Biochemist: The target is a bacterial cupin domain-containing protein, with this sequence: MVVKSIQEVPAKPVEMEGAEKVRMRLLISEEDGAPNFRMRLFEVEPGGFSPYHTHNYEHEVLILEGEGEVRGEQGSRPFARGDVVFVPPNEPHQFVNKGSGVLKFICLIPIPGKEA

The starting antibody Fv is: VH: EVQLVESGGGVVQPGGSLRLSCAASGFTFRKYDMHWVRQAPGKGLEWVSVIVAFVSNAYYADSVKGRFSISRDDSKNSLYLQMNSLRTEDTALYYCAKSKDDIENYFEYQLSPLDVWGQGTTVTVSS VL: QSVLTQPPSASGTPGQRVTISCSGSSSNIRFNPVNWYQQLPGTAPKLLIYSSKKRPSGVPDRFSGSKSGTSASLAISGLQSEDEADYYCAASENGENYVFGGGTKLTVL

Predicted complex (target, then binder):
Amino acid sequence: MVVKSIQEVPAKPVEMEGAEKVRMRLLISEEDGAPNFRMRLFEVEPGGFSPYHTHNYEHEVLILEGEGEVRGEQGSRPFARGDVVFVPPNEPHQFVNKGSGVLKFICLIPIPGKEA
Amino acid sequence: EVQLVESGGGVVQPGGSLRLSCAASGFTFRKYDMHWVRQAPGKGLEWVSVIVAFVSNAYYADSVKGRFSISRDDSKNSLYLQMNSLRTEDTALYYCAKSKDDIENYFEYQLSPLDVWGQGTTVTVSS
Amino acid sequence: QSVLTQPPSASGTPGQRVTISCSGSSSNIRFNPVNWYQQLPGTAPKLLIYSSKKRPSGVPDRFSGSKSGTSASLAISGLQSEDEADYYCAASENGENYVFGGGTKLTVL
């Protein structure tokens, strides 16, 4: 069993192409013995955004703080604190901070090699 | 200093088997995805396989799927490639390579570039 | 045939700017970063460009990368004789496999 504070997990810059002003904390992962998914906390400064990209797995997201929009092929959908976002596999998407404060959200993704 | 040193190459007949090893040092091996990449004489680079950190799930190029098996031993900082049912087209210099980002730093799986390479070990498959 | 298409050769004279193209698809370059590797004769490949345009420490700023749609390009400005090498683009394919281009042999005249 693992209990730890978010503050104990360092926030590291996301250096992926198309990311701007994004940091990530890997909260729970395979290193903790998790078998199925990773729990990540993203922190996005005002004017920041994740890459516009796609992949063969889903995101399950909980917005903890701030506001913004998720961009996709069929337009943008706004979100705010307390909202949840589901991004299906292979659907292009981008999370954008549209607020004046830091956007924080929890993102769950599957661990590599898990079959659907 | 990060180092990768391959060994286990040799000459083998078609249908034979070989096991390659890669000894790693200078980084926290268990946190990084590890790759094999090969280069046939006078040809370009061909990605062969990756084994992901921790869970040790593996992905393979279609050309080797079902014949090659990648594995790792994190306690020995070692990467392996078991090559079975070898064919003449498997003749190549085989490189061990490390992903640039560890599990704590990468945004998406298998998007990390290969920042450190070994010098390779030669496999020759001939009658 | 490589999933990523590069010209088999390129050439230039010292001081010139040379570009090397890399053509892919929506399953690789469009949504995934492009990396470039330099292979000097008789040596292992070396990471030259990552995340489509970033340079590792020790790589001169005369090397630059770019990406547009399903294509990427490596540019070498101020060409020098030591730049004579093979150059490979690479990207993730469908988030599972890593793929290389066929390579470009650069000759400095």
């Amino acid at each position: 069993m693992v209990v730890k504070s978010i503050q104990e997990v360092p926030a590291k810059p996301v250096e992926m192409e198309g990311a701007e002003k994004v940091r990530m904390r890997l909260l729970i992962s395979e290193e903790d013995g998790a078998p199925n998914f990773r729990m990540r906390l993203f922190e996005v400064e005002p004017g920041g955004f994740s890459p516009y990209h796609t992949h063969n797995y889903e995101h399950e997201v909980l917005i903890l703080e701030g506001e913004g929009e998720v961009r996709g092929e069929q337009g943008s959908r706004p979100f705010a604190r307390g909202d949840v976002v589901f991004v299906p596999p292979n659907e292009p998407h981008q999370f954008v901070n549209k607020g004046s404060g830091v956007l924080k959200f929890i993102c769950l993704i599957p661990i590599p090699g898990k079959e659907a | 200093e990060v180092q990768l040193v391959e060994s286990g190459g040799g000459v083998v007949q078609p249908g034979g088997s070989l096991r390659l090893s890669c000894a790693a040092s200078g980084f926290t091996f268990r946190k990084y995805d590890m790759h094999w990449v090969r280069q046939a004489p006078g040809k370009g680079l061909e990605w062969v396989s990756v084994i992901v950190a921790f869970v040790s799930n593996a992905y393979y190029a279609d050309s080797v799927k079902g014949r090659f098996s990648i594995s790792r031993d994190d306690s020995k900082n070692s990467l392996y490639l078991q090559m079975n049912s070898l064919r003449t087209e498997d003749t190549a210099l085989y490189y061990c390579a490390k992903s640039k980002d560890d599990i704590e730093n990468y945004f998406e799986y298998q998007l990390s570039p290969l920042d450190v390479w070994g010098q390779g070990t030669t496999v020759t498959v001939s009658s | 045939q490589s999933v990523l298409t590069q010209p088999p050769s390129a050439s230039g004279t010292p001081g010139q700017r040379v570009t090397i193209s890399c053509s892919g698809s929506s399953s690789n370059i469009r949504f995934n970063p492009v990396n470039w590797y330099q292979q000097l004769p008789g040596t292992a490949p070396k990471l030259l460009i990552y995340s489509s345009k970033k340079r590792p420490s020790g790589v001169p700023d005369r090397f630059s990368g770019s990406k547009s749609g399903t294509s990427a390009s490596l540019a070498i400005s101020g060409l020098q004789s030591e730049d004579e090498a093979d150059y490979y683009c690479a990207a993730s394919e469908n988030g599972e496999n890593y793929v290389f281009g066929g390579g470009t042999k650069l000759t400095v005249l």

How does it sit?

Structural biologist: VH CDR-H3 lies across the target's strands and adjoining loops, from V14 and M16 to Y57 and P112. VH R30 and K31 form salt bridges with target E31, while VL meets the target loops around E17 and Y52. Numbering is sequential along each chain, and residues without VH or VL are the target's. All structures here, and all verdicts on binding, are computed rather than measured.

Biochemist: What does VL S51Y do?

Structural biologist: It is predicted to be beneficial and becomes the current lead. The CDR-L2 serine hydrogen-bonds to the backbone of E15 and E17, whereas tyrosine rests against E15 and M16. VH K100 also gains a salt bridge with E15. Covering this loop with a broad ring seems worth more than the serine's bonds.

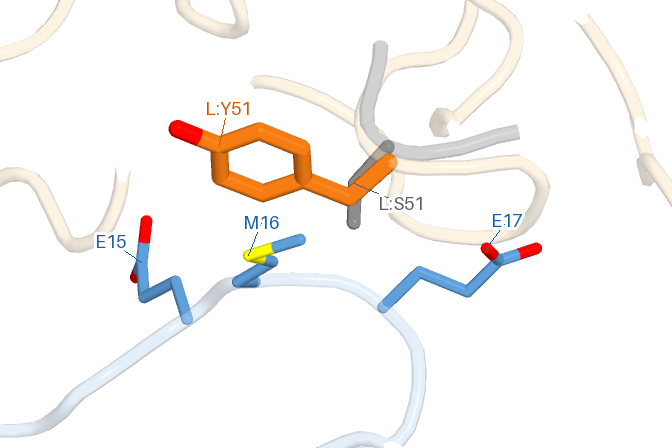
VL S51Y beside target E15, M16 and E17, with the old side chain gray, the new one orange and target residues blue. Each close-up shows one of several predicted models, with close polar atoms joined by dashes; the text follows the consensus of the predictions, so the two can differ.

Biochemist: And VH V55M, VH E104D and VL K54T together?

Structural biologist: The predicted effect is negative, so the current lead stays. Methionine loses valine's contacts with E30 and I111, the shorter aspartate loses the K12 salt bridge, and threonine gives up lysine's hold on E15. The VH K100 bridge goes too. No single edit can be blamed.

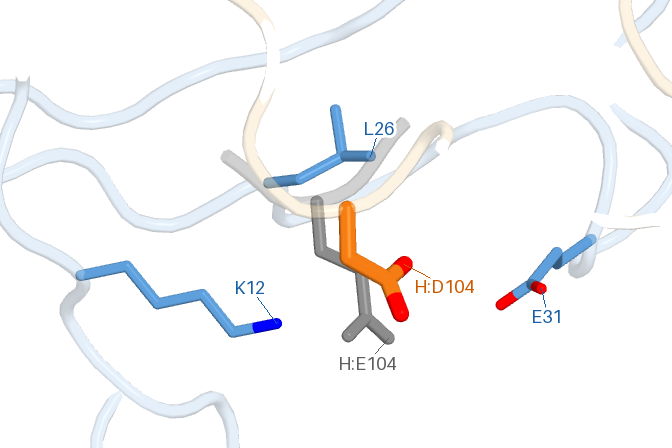
VH E104D with target K12, L26 and E31.

Biochemist: What about VL G95D, in CDR-L3?

Structural biologist: This is predicted to be advantageous and is carried forward. Glycine has no lasting target contact, but aspartate lies against H55 and N56, hydrogen-bonding to the histidine and the asparagine's backbone. It probably helps by putting an idle position to use.

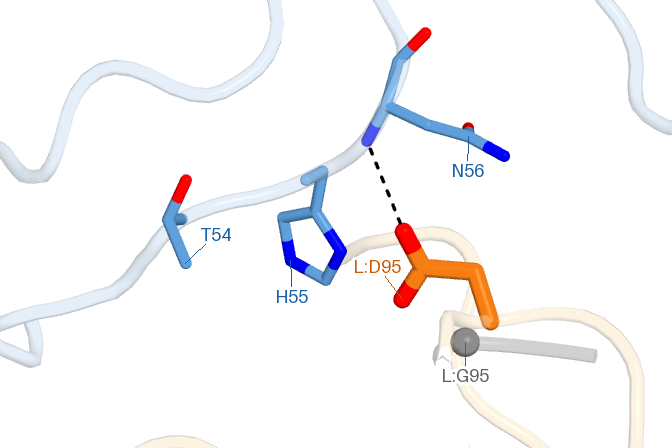
VL G95D with target T54, H55 and N56.

Biochemist: How does VH E108D fare?

Structural biologist: It is predicted to be neutral and is not kept. The CDR-H3 glutamate hydrogen-bonds to H53, H55 and H59. Aspartate retains the H53 and H55 bonds and trades H59 for a salt bridge with R40, apparently an even exchange.

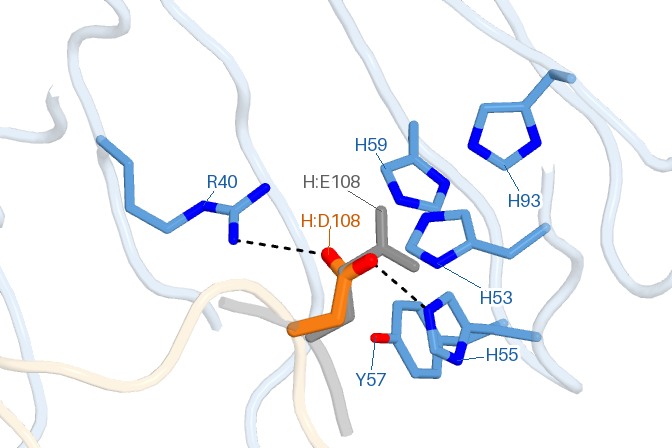
VH E108D among target R40, H53, H55, Y57, H59 and H93.

Biochemist: Next come VH A53P, VH S56N and VH Y109P.

Structural biologist: The predicted effect is positive, and all three join the current lead. VH P53 just grazes E30, and VH 56 makes no stable contact with either side chain. VH P109 keeps the tyrosine's contact with P112 but loses Y57, while VH I103 gains L26 and R38. Prolines may stiffen the loops, though no edit can take the credit alone.

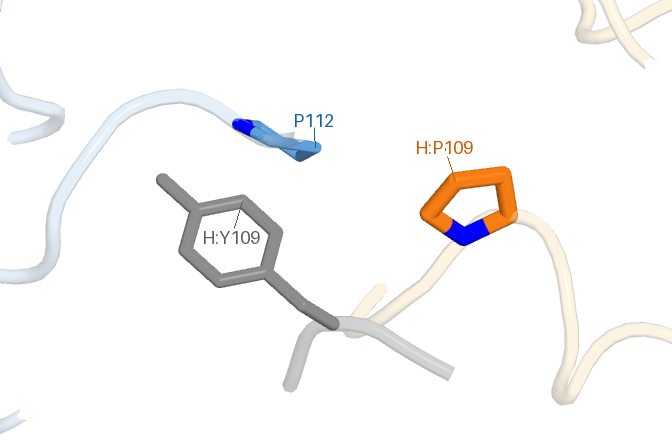
VH Y109P near target P112, with the old binder laid onto the new pose.

Biochemist: What happens with VH V55T?

Structural biologist: It is predicted to be tolerated, with no gain, so valine stays. Both of these similarly shaped side chains sit against E30 from CDR-H2, and the added hydroxyl finds no new target bond.

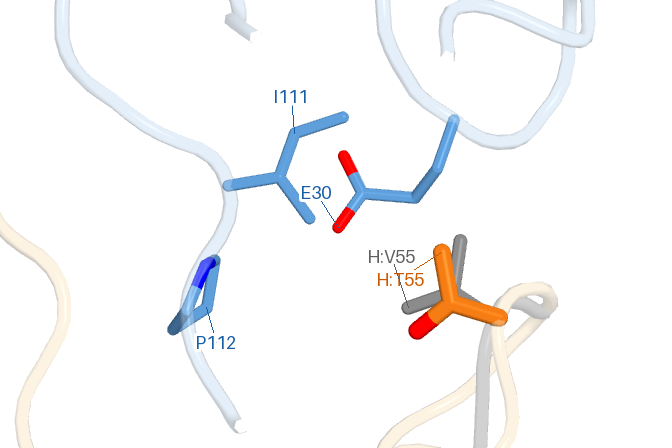
VH V55T with target E30, I111 and P112.

Biochemist: And reversing a charge with VL D95K?

Structural biologist: That is predicted to be deleterious, and aspartate remains. Lysine still touches H55 and N56, but replaces the hydrogen bonds to them with one to the T54 backbone. This loop seems to prefer a short acceptor to a long, positive donor.

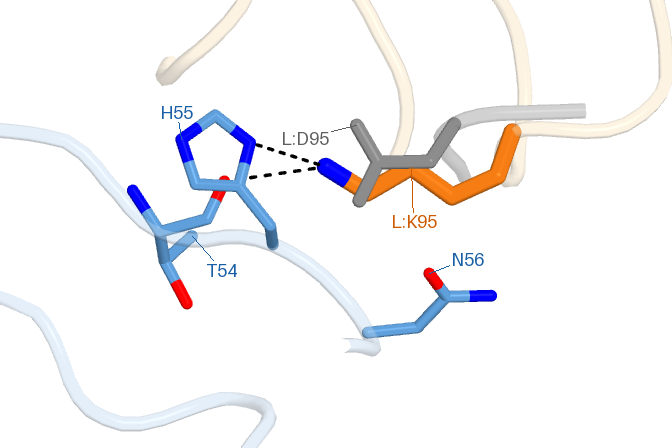
VL D95K with target T54, H55 and N56.

Biochemist: What does VL P33K bring?

Structural biologist: It is predicted to be severely damaging and is dropped. Lysine touches M16 and E17 just as the CDR-L1 proline does, though VH K100 loses its E15 bridge and VH V55 loses E30. The local contacts don't explain so large a penalty. Perhaps proline's compact, rigid ring is needed to seat the loop.

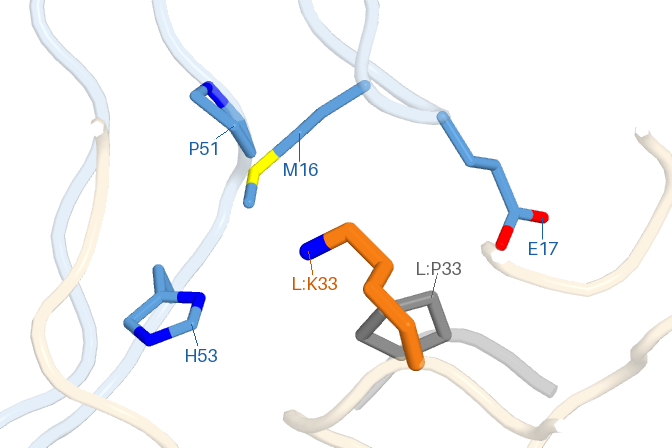
VL P33K with target M16, E17, P51 and H53.

Biochemist: What about nearby VL F31L?

Structural biologist: The predicted effect is negative, so phenylalanine stays. Its ring spans Y52, H53, T54 and P92, while leucine reaches only T54. A smaller hydrophobic side chain apparently cannot cover this patch.

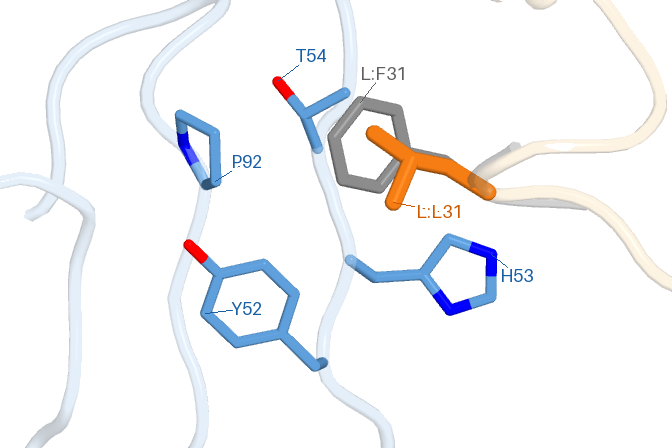
VL F31L with target Y52, H53, T54 and P92.

Biochemist: Now take VH F54Y, VH Y106F and VL S52A.

Structural biologist: The set is predicted to be deleterious and is left behind. VH Y54 still lies against E30 and E31 and adds a hydrogen bond to E31, but VH R30 loses its salt bridge there. VH 106 loses its faint contact with M24 and R38, and VL A52 lacks the hydroxyl that bonded to E17. The losses may outweigh the new bond, but the edits aren't separated.

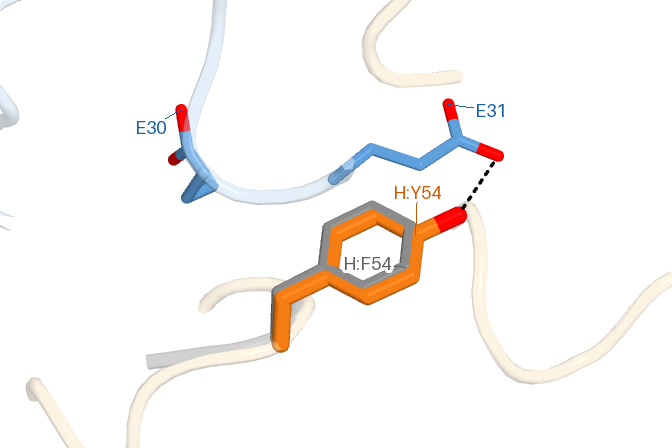
VH F54Y with target E30 and E31.

Biochemist: How about VH Y59D, VH E108R and VH L111Y?

Structural biologist: Together they are predicted to be neutral, leaving the current lead unchanged. VH 59 loses its hydrogen bond to the G113 backbone. VH R108 still touches Y57 but no longer bonds to it or contacts H55. VH Y111 keeps leucine's M16 contact and bonds to H55, as VL D95 loses its own bond there. Gains and losses may cancel.

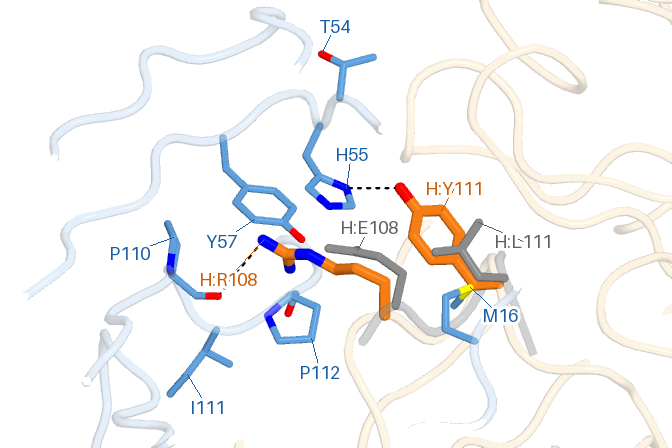
VH E108R and VH L111Y near target M16, H55, Y57 and P112.

Biochemist: And VH E104P?

Structural biologist: It is predicted to be tolerated, without improvement, and is not adopted. Proline only brushes K12 and L26. It forfeits the K12 salt bridge but removes a negative charge near E31, which gains a bridge from VH K31. That relief could offset the loss. The aspartate tried earlier lost the K12 bridge while keeping the repulsion.

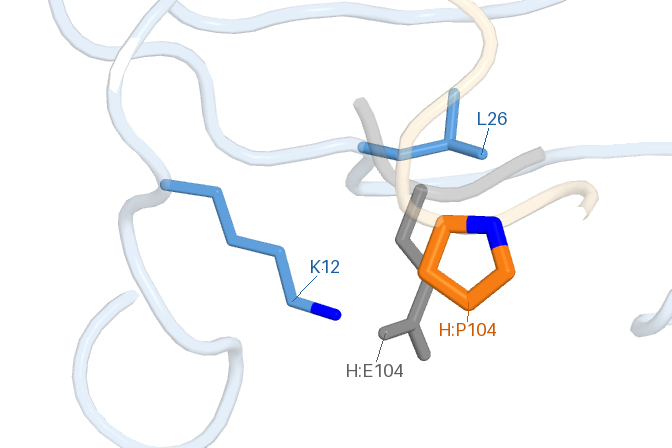
VH E104P with target K12 and L26.

Biochemist: What of VH N105T, VL Y51S and VL S92A?

Structural biologist: The predicted effect is negative, and none is retained. Threonine makes firmer contact with K12 than asparagine does, and VL 92 has no stable target contact either way. VL S51 swaps the ring's coverage of E15, M16 and E17 for a bond to the E17 backbone, and the VH K100 bridge disappears. This reversion is the likeliest cause, since it undoes an edit that helped alone.

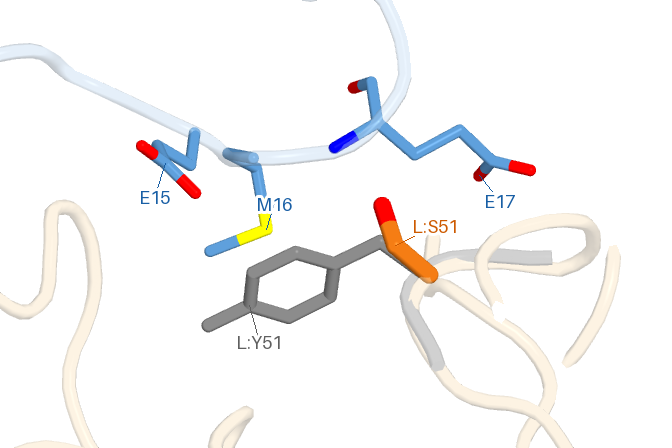
VL Y51S with target E15, M16 and E17.

Biochemist: And VL Y51I?

Structural biologist: This edit is predicted to be damaging, so tyrosine stays. Isoleucine touches E15 and E17 but misses M16. VH L111 also loses M16, and VH K100 loses E15. Taken with the serine results, this suggests that the ring's reach matters more than simple hydrophobicity.

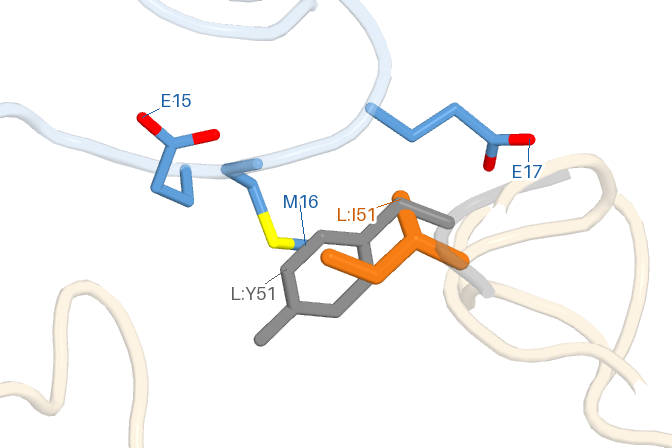
VL Y51I with target E15, M16 and E17.

Biochemist: What does VH F107Y do?

Structural biologist: It is predicted to be beneficial and enters the current lead. The CDR-H3 phenylalanine contacts V14, M16, R40 and F42, whereas tyrosine only skims M16 and R38. Neighboring VH Y106 takes over, settling against V14, M24 and F42, while VL D95 loses its bond to H55. The gain may come from this rearrangement, since the new tyrosine's own contacts don't explain it.

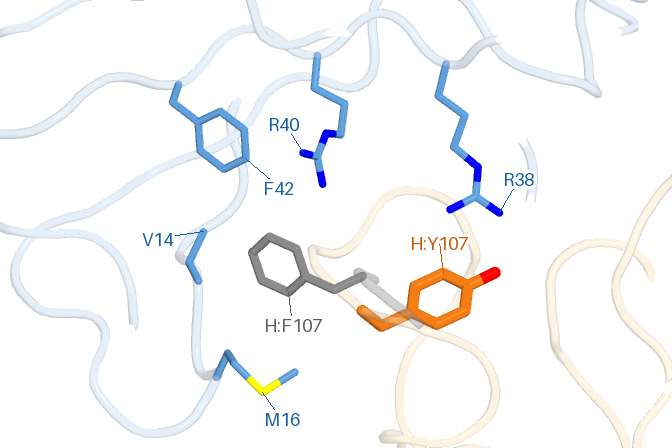
VH F107Y with target V14, M16, R38, R40 and F42.

Biochemist: And VH E108D on this background?

Structural biologist: The step is predicted to be neutral, and glutamate is kept. Aspartate exchanges the Y57 hydrogen bond for bonds to H53 and H55, while the V14 and M16 contacts pass from VH Y106 to VH Y107. Either acid seems to find partners here.

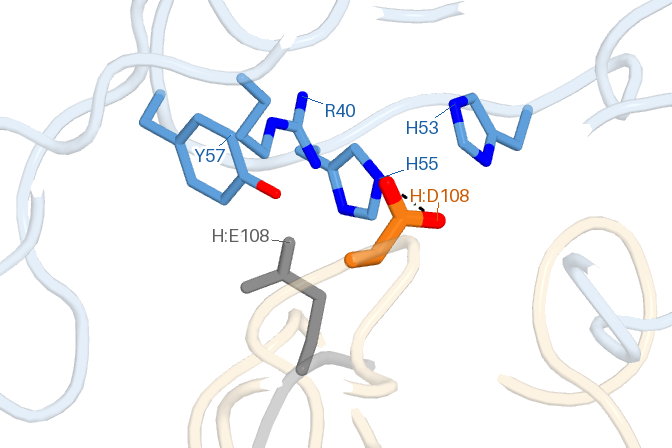
VH E108D with target R40, H53, H55 and Y57, with the old binder laid onto the new pose.

Biochemist: Which design comes out best overall?

Structural biologist: The one carrying VL S51Y and G95D with VH A53P, S56N, F107Y and Y109P. It is predicted to be far better than the start, with a confidently modelled interface.

Its sequences are: VH: EVQLVESGGGVVQPGGSLRLSCAASGFTFRKYDMHWVRQAPGKGLEWVSVIVPFVNNAYYADSVKGRFSISRDDSKNSLYLQMNSLRTEDTALYYCAKSKDDIENYYEPQLSPLDVWGQGTTVTVSS VL: QSVLTQPPSASGTPGQRVTISCSGSSSNIRFNPVNWYQQLPGTAPKLLIYYSKKRPSGVPDRFSGSKSGTSASLAISGLQSEDEADYYCAASENDENYVFGGGTKLTVL

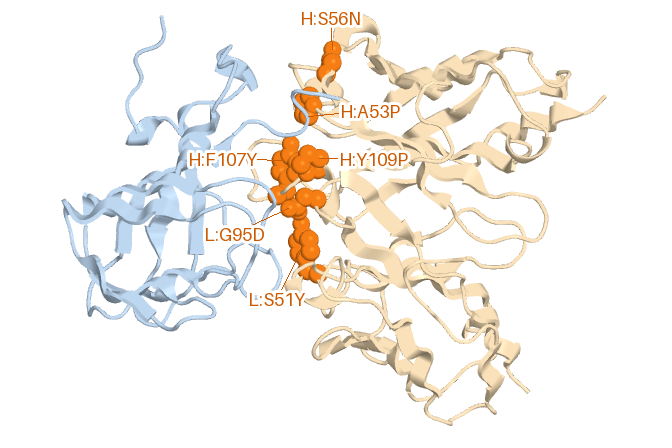
The whole final complex, with the target pale blue, the binder pale orange and side chains that differ from the start as orange spheres.

Biochemist: So what does this target want from a binder?

Structural biologist: The predictions favor close coverage of its E15 to E17 loop, with tyrosine at VL 51, proline at VL 33, and VH K100 and VL K67 pairing with the glutamates. They favor aromatic rings on two patches: VL F31 over Y52 to T54 and P92, and VH Y106, supported by tyrosine at VH 107, over V14, M16, M24 and F42. Aspartate at VL 95 suits H55 and N56, while VH R30 and F54 hold the helix at E30 and E31.

There is some latitude at VH 55, 104 and 108, where certain replacements are predicted to be neutral. The predictions argue against smaller, nonaromatic side chains at VL 31 or 51, lysine at VL 95 and, most strongly, lysine at VL 33.